The target is an HMA domain-containing protein from Thiomicrospira, and the binder is a small helical protein of 76 residues.

Target sequence: MTTKPNAWIAGIVLSLSSLSMQAAEQTYEIQIGGVTCVSCVPRAEAEFKKMDGVKSIKTDVRKGEVSICTDGSIQFTEEQLNTIFRQRGFAFKSMTTKEGCV

Starting binder sequence: DEIILIIDYQIKLIIEYGDKNPKIGSVLIITTIIIYILYLYVKKNGKKDPELEKKVLKIAEKLGNFDLKLIQQADD

Modelled complex:
Amino acid sequence: MTTKPNAWIAGIVLSLSSLSMQAAEQTYEIQIGGVTCVSCVPRAEAEFKKMDGVKSIKTDVRKGEVSICTDGSIQFTEEQLNTIFRQRGFAFKSMTTKEGCV
Amino acid sequence: DEIILIIDYQIKLIIEYGDKNPKIGSVLIITTIIIYILYLYVKKNGKKDPELEKKVLKIAEKLGNFDLKLIQQADD
């Protein structure tokens, strides 16, 4: 009898881990005012990339949108992001959180 | 360091926006080349004149900000 409980247990563990880890993967879409400072973008992105839990960051200067993909070890509040962006010379407008980064 | 950050970001803008609008792509490429030449000049002569890096950084920022303005004004 080939007991492969690993597949069944792996399914449960993956589901539990997925709940913790997939529920943790989030994309923060931040609406900002028109970007007027070319050096501010890579500086701000580098700061976010230093944070443990930030998987990627992308800035769309045409849409005025910053997308931050997190793995869930860090949770940003609107107030935190507002403060960070304003200190970097960005006009924070709003924030939306989406599930997953893929 | 700041000049390199600008150059690197300009390259990303070229990749992201250059194919959609050839005129914007051309301006981005030209501006990036100018900033890179200025960077090389600072790297060669910056030991002699510490203020040179600050002056070149201001020029690079103005060029990059101009490029941002072009990207944001394009409707393509």

Everything said here about structure and binding is computed; nothing has been measured in a laboratory. "The template" means the best-predicted design so far, which each new trial modifies.

The first trial combines Y9F, Y17D and I71F. In helix 1 of the binder, Tyr9 packs against target Val38, Val41 and Pro42, while Tyr17 hydrogen-bonds to target Asp60 and to the backbone of Val61 and lies against Val61 and Arg62. Ile71, in helix 3, rests on Arg62. Is the Y9F, Y17D, I71F variant going to bind the target worse?

Yes, worse, by prediction, so the template stays as it is. Phe9 keeps all of Tyr9's neighbors and adds Val61, and Phe71 also reaches Val61. Asp17 forms a salt bridge with Arg62 but gives up Asp60 and Val61, and the salt bridge between binder Glu16 and target Lys58 disappears. A likely contributor is the loss of Tyr17's aromatic ring and hydrogen bonds, though the three changes can't be separated.

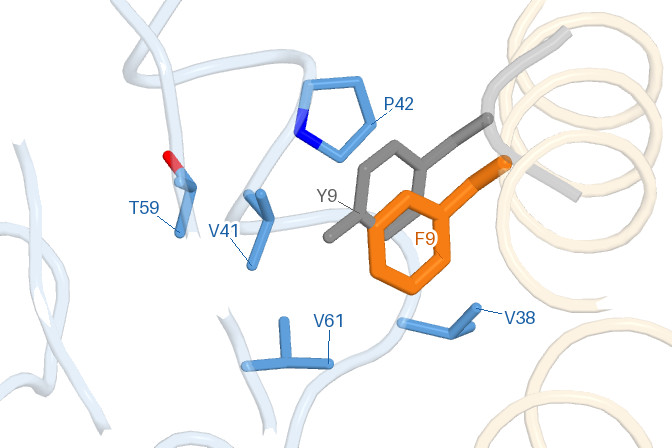
Close-up of Y9F, with the old side chain in gray, the new one in orange and target residues Val38, Val41, Pro42, Thr59 and Val61 in blue. These views use one predicted model apiece and draw its polar contacts as dashes; the text goes by what most predictions agree on, which may be fewer bonds.

Next come K20D, K23L and Q73N. Lys20, near the end of helix 1, sits close to target Arg62, positive beside positive. Lys23 and Gln73 have no steady contact with the target. What happens to predicted binding if we go with K20D, K23L and Q73N?

Nothing much; it's roughly unchanged, and the template is kept. Asp20 now pairs with Arg62 in a salt bridge, while positions 23 and 73 still touch nothing steadily. Opposite charges should suit each other here, but in this combination the new pairing brings no predicted gain.

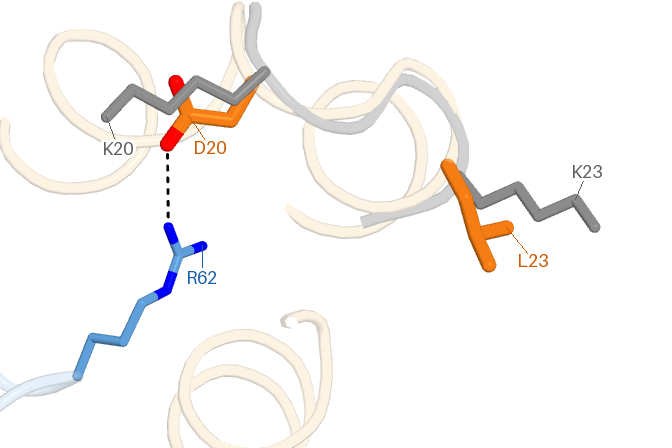
Close-up of K20D and K23L, with target Arg62.

Now L68H, D75A and D76E. Leu68 in helix 3 is buried among target Val35, Thr36, Cys37, Val38 and Val61. Asp75 only grazes Arg62, and Asp76 hydrogen-bonds to Arg62 through its own backbone. How would you characterise the effect of these three substitutions on binding to the target?

Strongly unfavourable: predicted binding suffers badly, and the template stands. The model no longer places the binder with any confidence, so there are no new contacts to read. A plausible reason is that histidine is more polar than leucine and fits poorly in a largely greasy pocket, but the tail changes came along too.

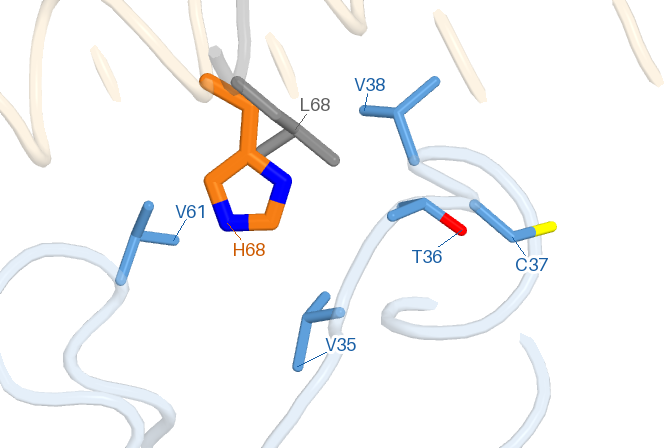
Close-up of L68H, with target Val35, Thr36, Cys37, Val38 and Val61.

The next trial brings L5M, Y9L and G64E. Leu5 packs on target Pro42, one helical turn before Tyr9 with its Val38, Val41 and Pro42 contacts. Gly64, in helix 3, lightly brushes Val38. Do L5M, Y9L and G64E damage binding to the target?

They do, and the predicted loss is large; the template is unchanged. The binding pose becomes uncertain, so the old contacts can't be assumed to survive. Leu9 is still greasy but lacks tyrosine's ring, and Glu64 puts a charge where there was no side chain. Either could plausibly hurt; this trial doesn't say which does.

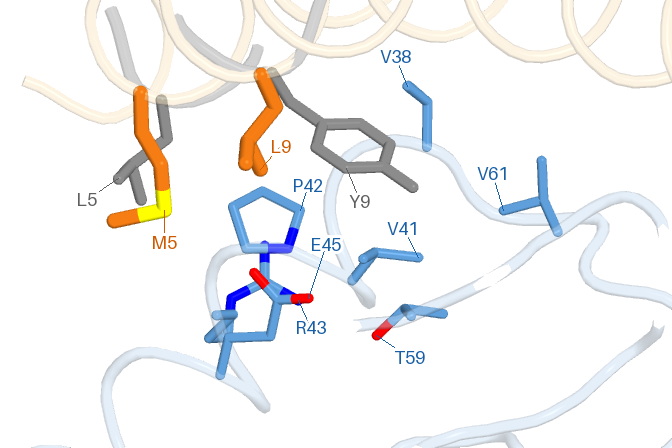
Close-up of L5M and Y9L laid onto the earlier design's pose, with target Val38, Val41, Pro42, Arg43, Glu45, Thr59 and Val61.

Consider K43E, D75P and D76Q. Lys43, in helix 2, has no steady target contact. Asp75 just grazes target Arg62, and the backbone of Asp76 hydrogen-bonds to it. If you tried these three in the binder, what outcome for binding would you anticipate?

The prediction is an improvement, and all three substitutions join the template. Gln76 packs against Arg62, replacing the backbone hydrogen bond, while Pro75 and Glu43 make no steady contact. That is a modest exchange, and the contacts alone don't explain the gain.

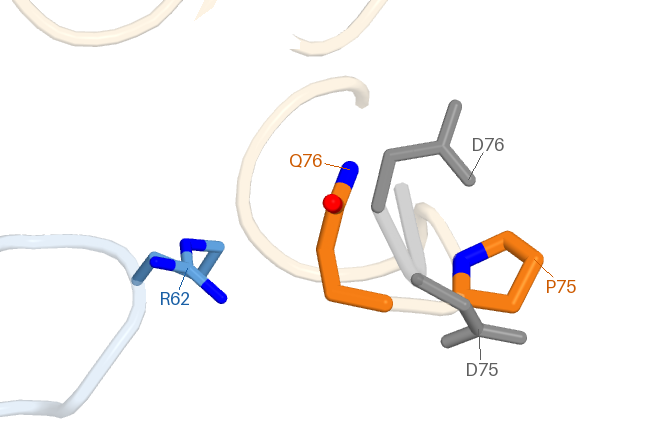
Close-up of D75P and D76Q, with target Arg62.

On that updated template, the trial is K20D, I37K and E61L. Lys20 currently has no steady target contact, nor does Ile37 in helix 2. Glu61, in helix 3, lies at the edge of target Val38 and Ser39, touching them lightly. Is the K20D, I37K, E61L variant going to bind the target worse?

No, better, according to the prediction, and all three are carried forward. Asp20 forms a salt bridge with Arg62, Lys37 stays clear of the target, and Leu61 touches Val38 and Ser39 as lightly as glutamate did. The charge pairing at position 20 probably helps, but K20D in other company left predicted binding level, so it can't take the credit alone.

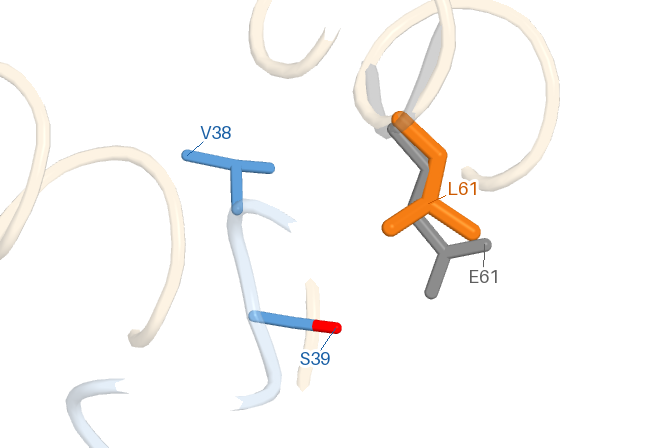
Close-up of E61L, with target Val38 and Ser39.

Next are Y17R, D20E and L68Q. Tyr17 bonds to target Asp60 and the Val61 backbone and packs on Val61 and Arg62; Asp20 holds its salt bridge with Arg62; Leu68 fills the pocket formed by Val35, Thr36, Cys37, Val38 and Val61. What happens to binding if we go with this set?

Binding gets much weaker in the prediction, and the template stays put. No dependable arrangement of the two proteins emerges. Arg17 would bring positive charge close to Arg62, and Gln68 would put a polar group among greasy neighbors, so both are reasonable suspects.

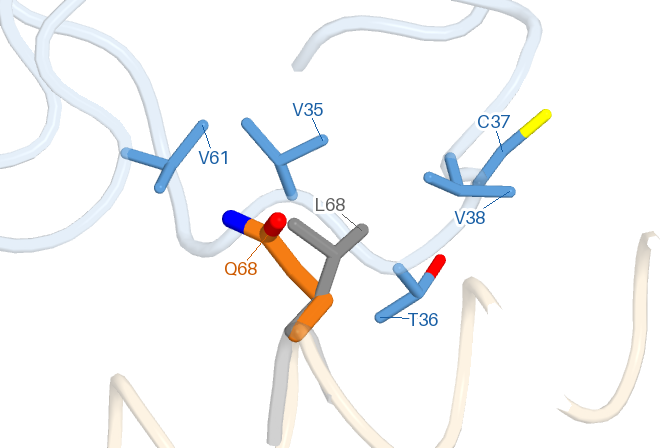
Close-up of L68Q laid onto the earlier design's pose, with target Val35, Thr36, Cys37, Val38 and Val61.

Now L5V, I6N and A74Y. Leu5 packs on target Pro42 and Arg43, and its neighbor Ile6 on Val38 and Ser39. Ala74, in the tail, scarcely meets Arg62. What is the effect of L5V, I6N and A74Y on binding to the target?

Unfavourable, and heavily so: predicted binding suffers, and the template is retained. The modelled interface loses its definition. Asn6 is polar where isoleucine offered a greasy face to Val38, which may be part of the trouble; Val5 is merely smaller, and Tyr74 much bulkier.

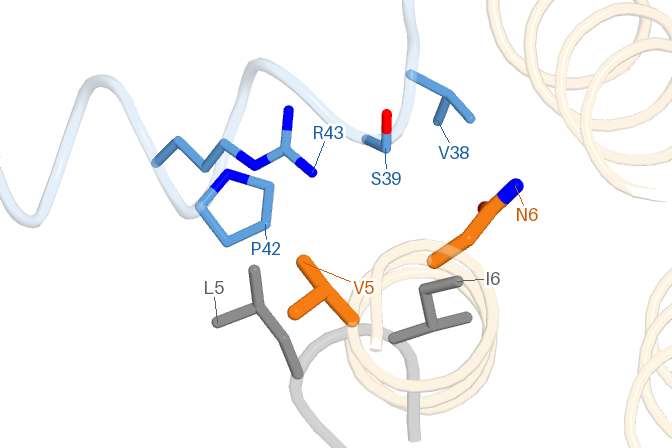
Close-up of L5V and I6N, with target Val38, Ser39, Pro42 and Arg43.

This trial takes Y9V, L68H and I71Q. Tyr9 covers target Val38, Val41 and Pro42, and Leu68 packs on Val35, Thr36, Cys37, Val38 and Val61. Ile71 packs on Arg62 and also hydrogen-bonds to it through its backbone. Does Y9V with L68H and I71Q damage binding to the target?

It does, by a wide margin in the prediction, so nothing is carried forward. The model can't settle on how the binder sits. Val9 is smaller and has no ring, while His68 and Gln71 are more polar than the residues they replace; with all three changed together, the blame can't be divided.

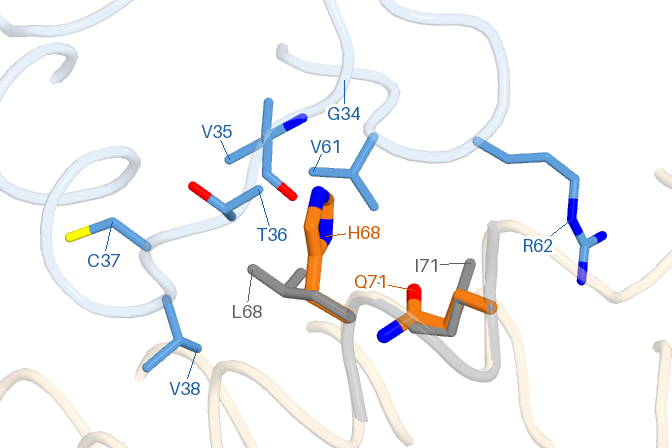
Close-up of L68H and I71Q laid onto the earlier design's pose, with target Gly34, Val35, Thr36, Cys37, Val38, Val61 and Arg62.

E2D, E16Q and L61F come next. Two glutamates in helix 1 make salt bridges, Glu2 with target Arg43 and Glu16 with target Lys58. Leu61 skims Val38 and Ser39. If you tried E2D, E16Q and L61F, what outcome for binding would you anticipate?

The prediction is a decline, and the template holds. Asp2 keeps the salt bridge with Arg43, and Phe61 packs on Ser39, though Ile6 loses its own contact there. Tyr17 adds a hydrogen bond to the backbone of Arg62. Gln16 merely skirts Thr59 and Asp60, and its lost charge pairing with Lys58 is the likeliest cost.

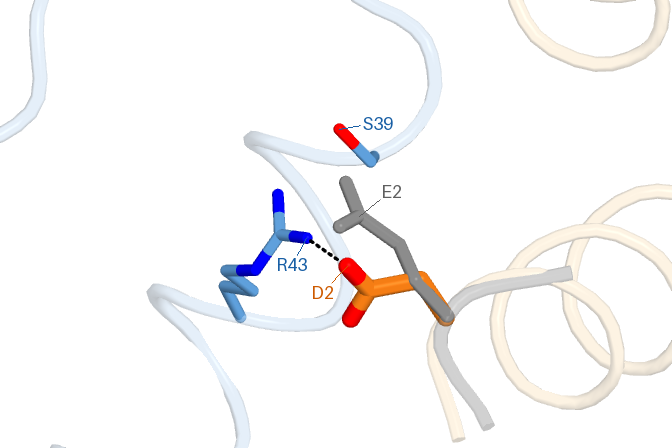
Close-up of E2D, with target Ser39 and Arg43.

Now E2R, E16K and I71A. As before, Glu2 pairs with target Arg43 and Glu16 with target Lys58, while Ile71 packs on Arg62 and bonds to it through its backbone. Is the E2R, E16K, I71A variant going to bind the target worse?

Yes, far worse, the prediction says, and the template is left alone. The binder no longer has a trustworthy position on the target. Two attractions between opposite charges become potential repulsions, Arg2 facing Arg43 and Lys16 facing Lys58, which probably matters; Ala71 also offers less surface.

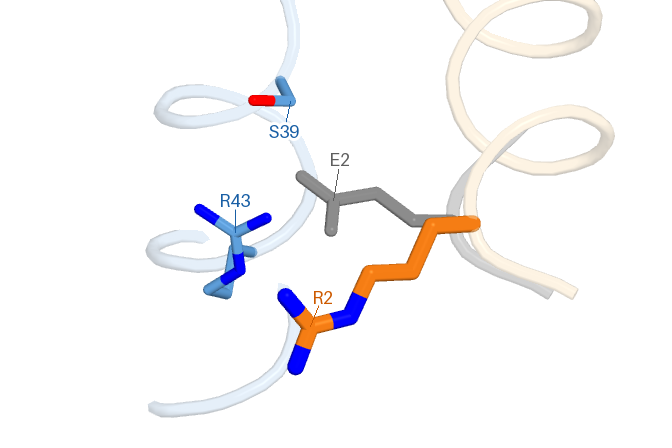
Close-up of E2R laid onto the earlier design's pose, with target Ser39 and Arg43.

The next set is Y9E, E16D and Q72G. Tyr9 packs on target Val38, Val41 and Pro42, Glu16 pairs with Lys58, and the side chain of Gln72 in helix 3 hydrogen-bonds to the backbone of Val35 and Val61. What happens to binding if we go with Y9E, E16D and Q72G?

Predicted binding gets much weaker, and the template doesn't change. No reliable complex is modelled. Glu9 would set a negative charge against a greasy patch, a likely problem, but Gly72 also removes a hydrogen-bonding side chain, and Asp16 is shorter than glutamate.

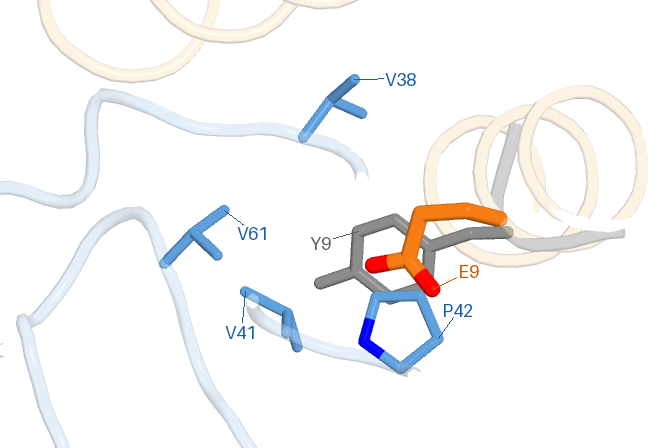
Close-up of Y9E laid onto the earlier design's pose, with target Val38, Val41, Pro42 and Val61.

Here the substitutions are Y9A, L13Y and G64V. Tyr9 has its usual target neighbors, Val38, Val41 and Pro42. Leu13, one turn further along helix 1, lightly touches Val38 and Val61, and Gly64 comes near Val38. How would you characterise the effect of this trio on binding?

Unfavourable, with a large predicted loss; the template remains. The model has no firm view of the docked complex. Ala9 leaves most of tyrosine's surface missing, while Tyr13 and Val64 add bulk where space may be tight. Any of these could contribute.

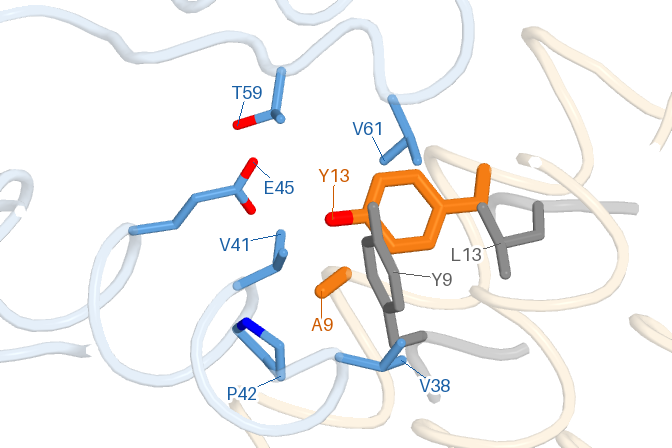
Close-up of Y9A and L13Y, with target Val38, Val41, Pro42, Glu45, Thr59 and Val61.

Then K12E, D19P and Q73N. Lys12, in helix 1, lies near target Lys49, a pairing of like charges. Asp19, towards the end of that helix, and Gln73, in helix 3, have no steady contact. Does K12E, together with D19P and Q73N, damage binding to the target?

It doesn't; predicted binding improves, and all three substitutions enter the template. The contacts make this hard to explain. Glu12 leaves Lys49 but now sits near Glu45, like charges once more, and Pro19 and Asn73 still touch nothing steadily. Gln72 gains packing on Val35, yet Ile71 loses both its contacts with Arg62 and Leu68 its contact with Thr36.

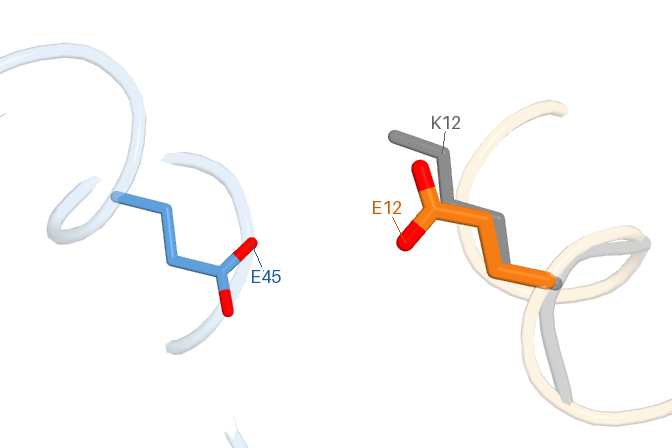
Close-up of K12E, with target Glu45.

With the template updated, try Y9I, Y17N and L61N. Tyr9 covers target Val38, Val41 and Pro42; Tyr17 bonds to Asp60 and the Val61 backbone and packs on Val61 and Arg62; Leu61 lightly meets Val38 and Ser39. What outcome for binding would you anticipate?

A steep decline is predicted, and the template is kept. The pose dissolves into uncertainty. Both tyrosines lose their aromatic rings at once, which is a probable cause, though Asn61 can't be ruled out.

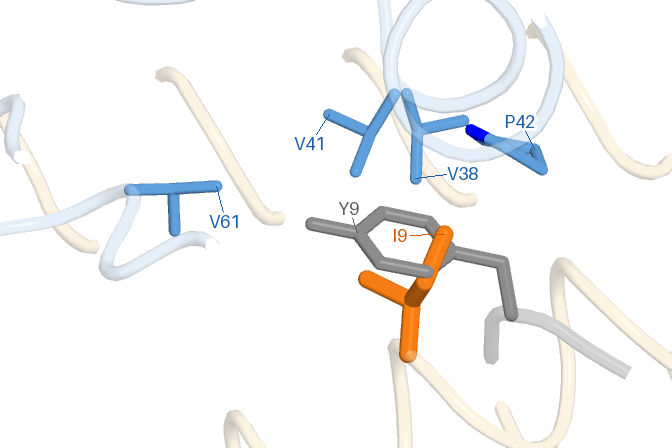
Close-up of Y9I, with target Val38, Val41, Pro42 and Val61.

The following trial is L5Y, L61R and N65D. Leu5 packs on target Pro42 and Arg43, Leu61 grazes Val38 and Ser39, and the side chain of Asn65 in helix 3 hydrogen-bonds to the backbone of Val38. Is the L5Y, L61R, N65D variant going to bind the target worse?

Yes, much worse in the prediction, leaving the template as it was. The model gives no credible set of contacts. Asp65 swaps a neutral side chain for a charged one at a hydrogen-bonding position, and Tyr5 is much larger than leucine; either may be at fault.

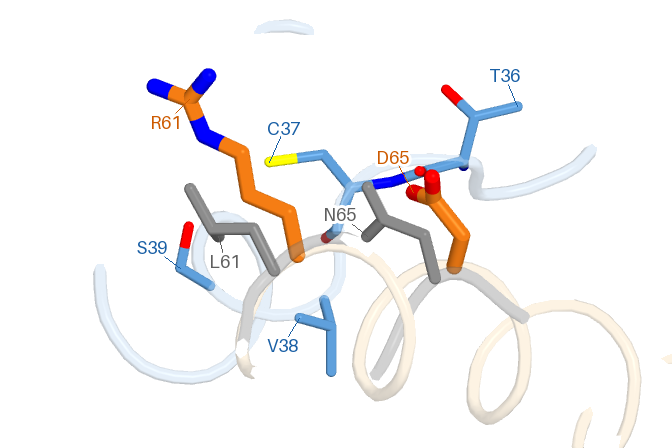
Close-up of L61R and N65D laid onto the earlier design's pose, with target Thr36, Cys37, Val38 and Ser39.

Take L5K, I15F and L61E. Leu5 again packs on target Pro42 and Arg43, Ile15 in helix 1 has no steady target contact, and Leu61 lightly touches Val38 and Ser39. What happens to binding if we go with L5K, I15F and L61E?

It falls sharply by prediction, and the template stays. The binder's placement is no longer dependable. Lys5 would put a positive charge near Arg43, a likely penalty. Glu61 was present in the starting design, so that residue alone is a less convincing culprit.

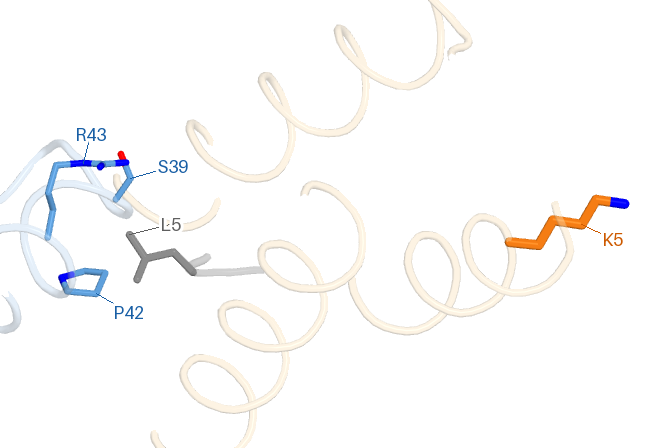
Close-up of L5K laid onto the earlier design's pose, with target Ser39, Pro42 and Arg43.

Now E16K, Y17H and L68F. Glu16 pairs with target Lys58, though it also sits near the like-charged Asp60. Tyr17 bonds to Asp60 and the Val61 backbone and packs on Val61 and Arg62. Leu68 packs on Val35, Cys37, Val38 and Val61. What is the effect of this set on binding to the target?

Markedly unfavourable in the prediction, so the template is untouched. The model can't commit to an interface. Lys16 would oppose Lys58, charge against like charge, which is a sound suspicion; His17 and the bulkier Phe68 may add to it.

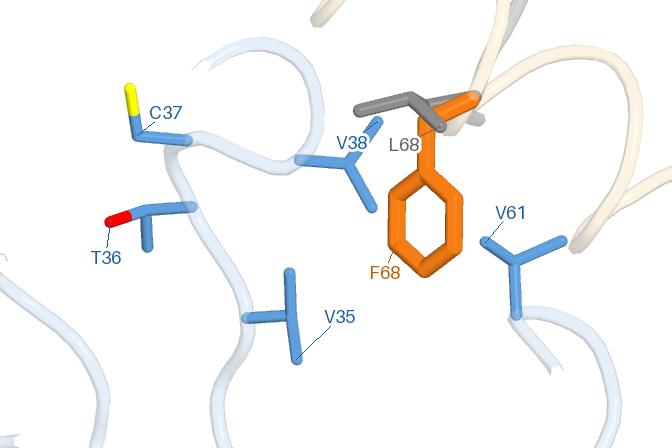
Close-up of L68F, with target Val35, Thr36, Cys37, Val38 and Val61.

Finally, E2D, E16D and Q72M. Glu2 forms a salt bridge with target Arg43 and also hydrogen-bonds to and packs on Ser39. Glu16 pairs with Lys58. Gln72 hydrogen-bonds to the backbone of Val35 and packs on Val35 and Val61. Do E2D, E16D and Q72M damage binding to the target?

They do, severely, in the prediction, and the template stands. No confident complex remains. Met72 can't replace glutamine's side-chain hydrogen bond, a plausible loss. The two aspartates keep their charge but are shorter, and Asp2 held on to Arg43 in an earlier trial.

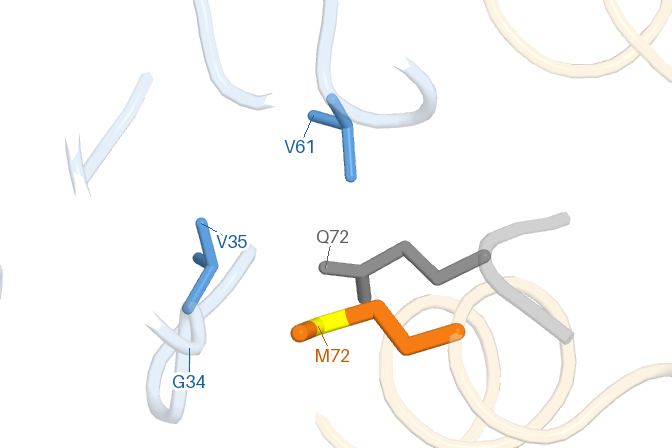
Close-up of Q72M, with target Gly34, Val35 and Val61.

The best design overall is therefore the template after K12E, D19P and Q73N, which also carries K20D, I37K, K43E, E61L, D75P and D76Q. It is predicted to bind far better than the starting design.

Final binder sequence: DEIILIIDYQIELIIEYGPDNPKIGSVLIITTIIIYKLYLYVEKNGKKDPELEKKVLKIALKLGNFDLKLIQNAPQ

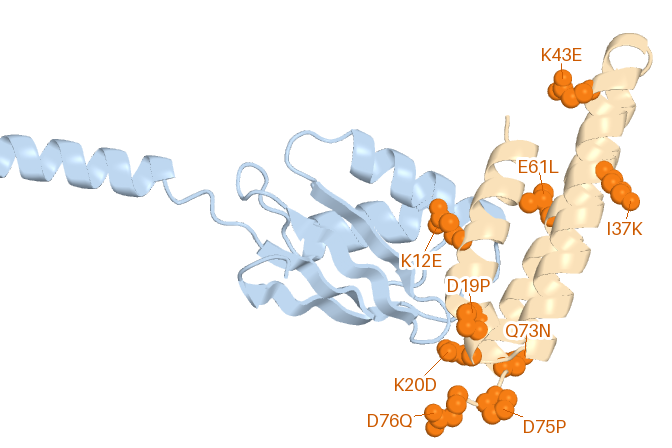
The whole final complex, with the target in pale blue, the binder in pale orange and the side chains that differ from the start as orange spheres.

What does this target want from a binder? The predictions favor a greasy core with charged and hydrogen-bonding residues around it. Tyr9 belongs over target Val38, Val41 and Pro42: every replacement tried there came with a predicted loss, mildest in the set containing phenylalanine, which keeps the ring. Tyr17 combines packing with hydrogen bonds at Asp60 and Val61, and no set that replaced it did well. Leu68 suits the pocket around Val35, Cys37, Val38 and Val61; avoid polar or bulkier side chains there. Leu5 and Ile6 extend the greasy contact, and changes to them also accompanied large losses.

Around that core, keep acids facing the target's basic residues: Glu2 at Arg43, Glu16 at Lys58 and Asp20 at Arg62. Avoid positive charge at positions 2 and 16. Asn65 and Gln72 are best left able to hydrogen-bond to the target's backbone, and Gly64 left small. Positions with little or no target contact, such as 19, 37, 43 and 73, tolerated change within sets that held level or improved.

These lessons keep their doubt, because substitutions always came in threes and no position was tested alone.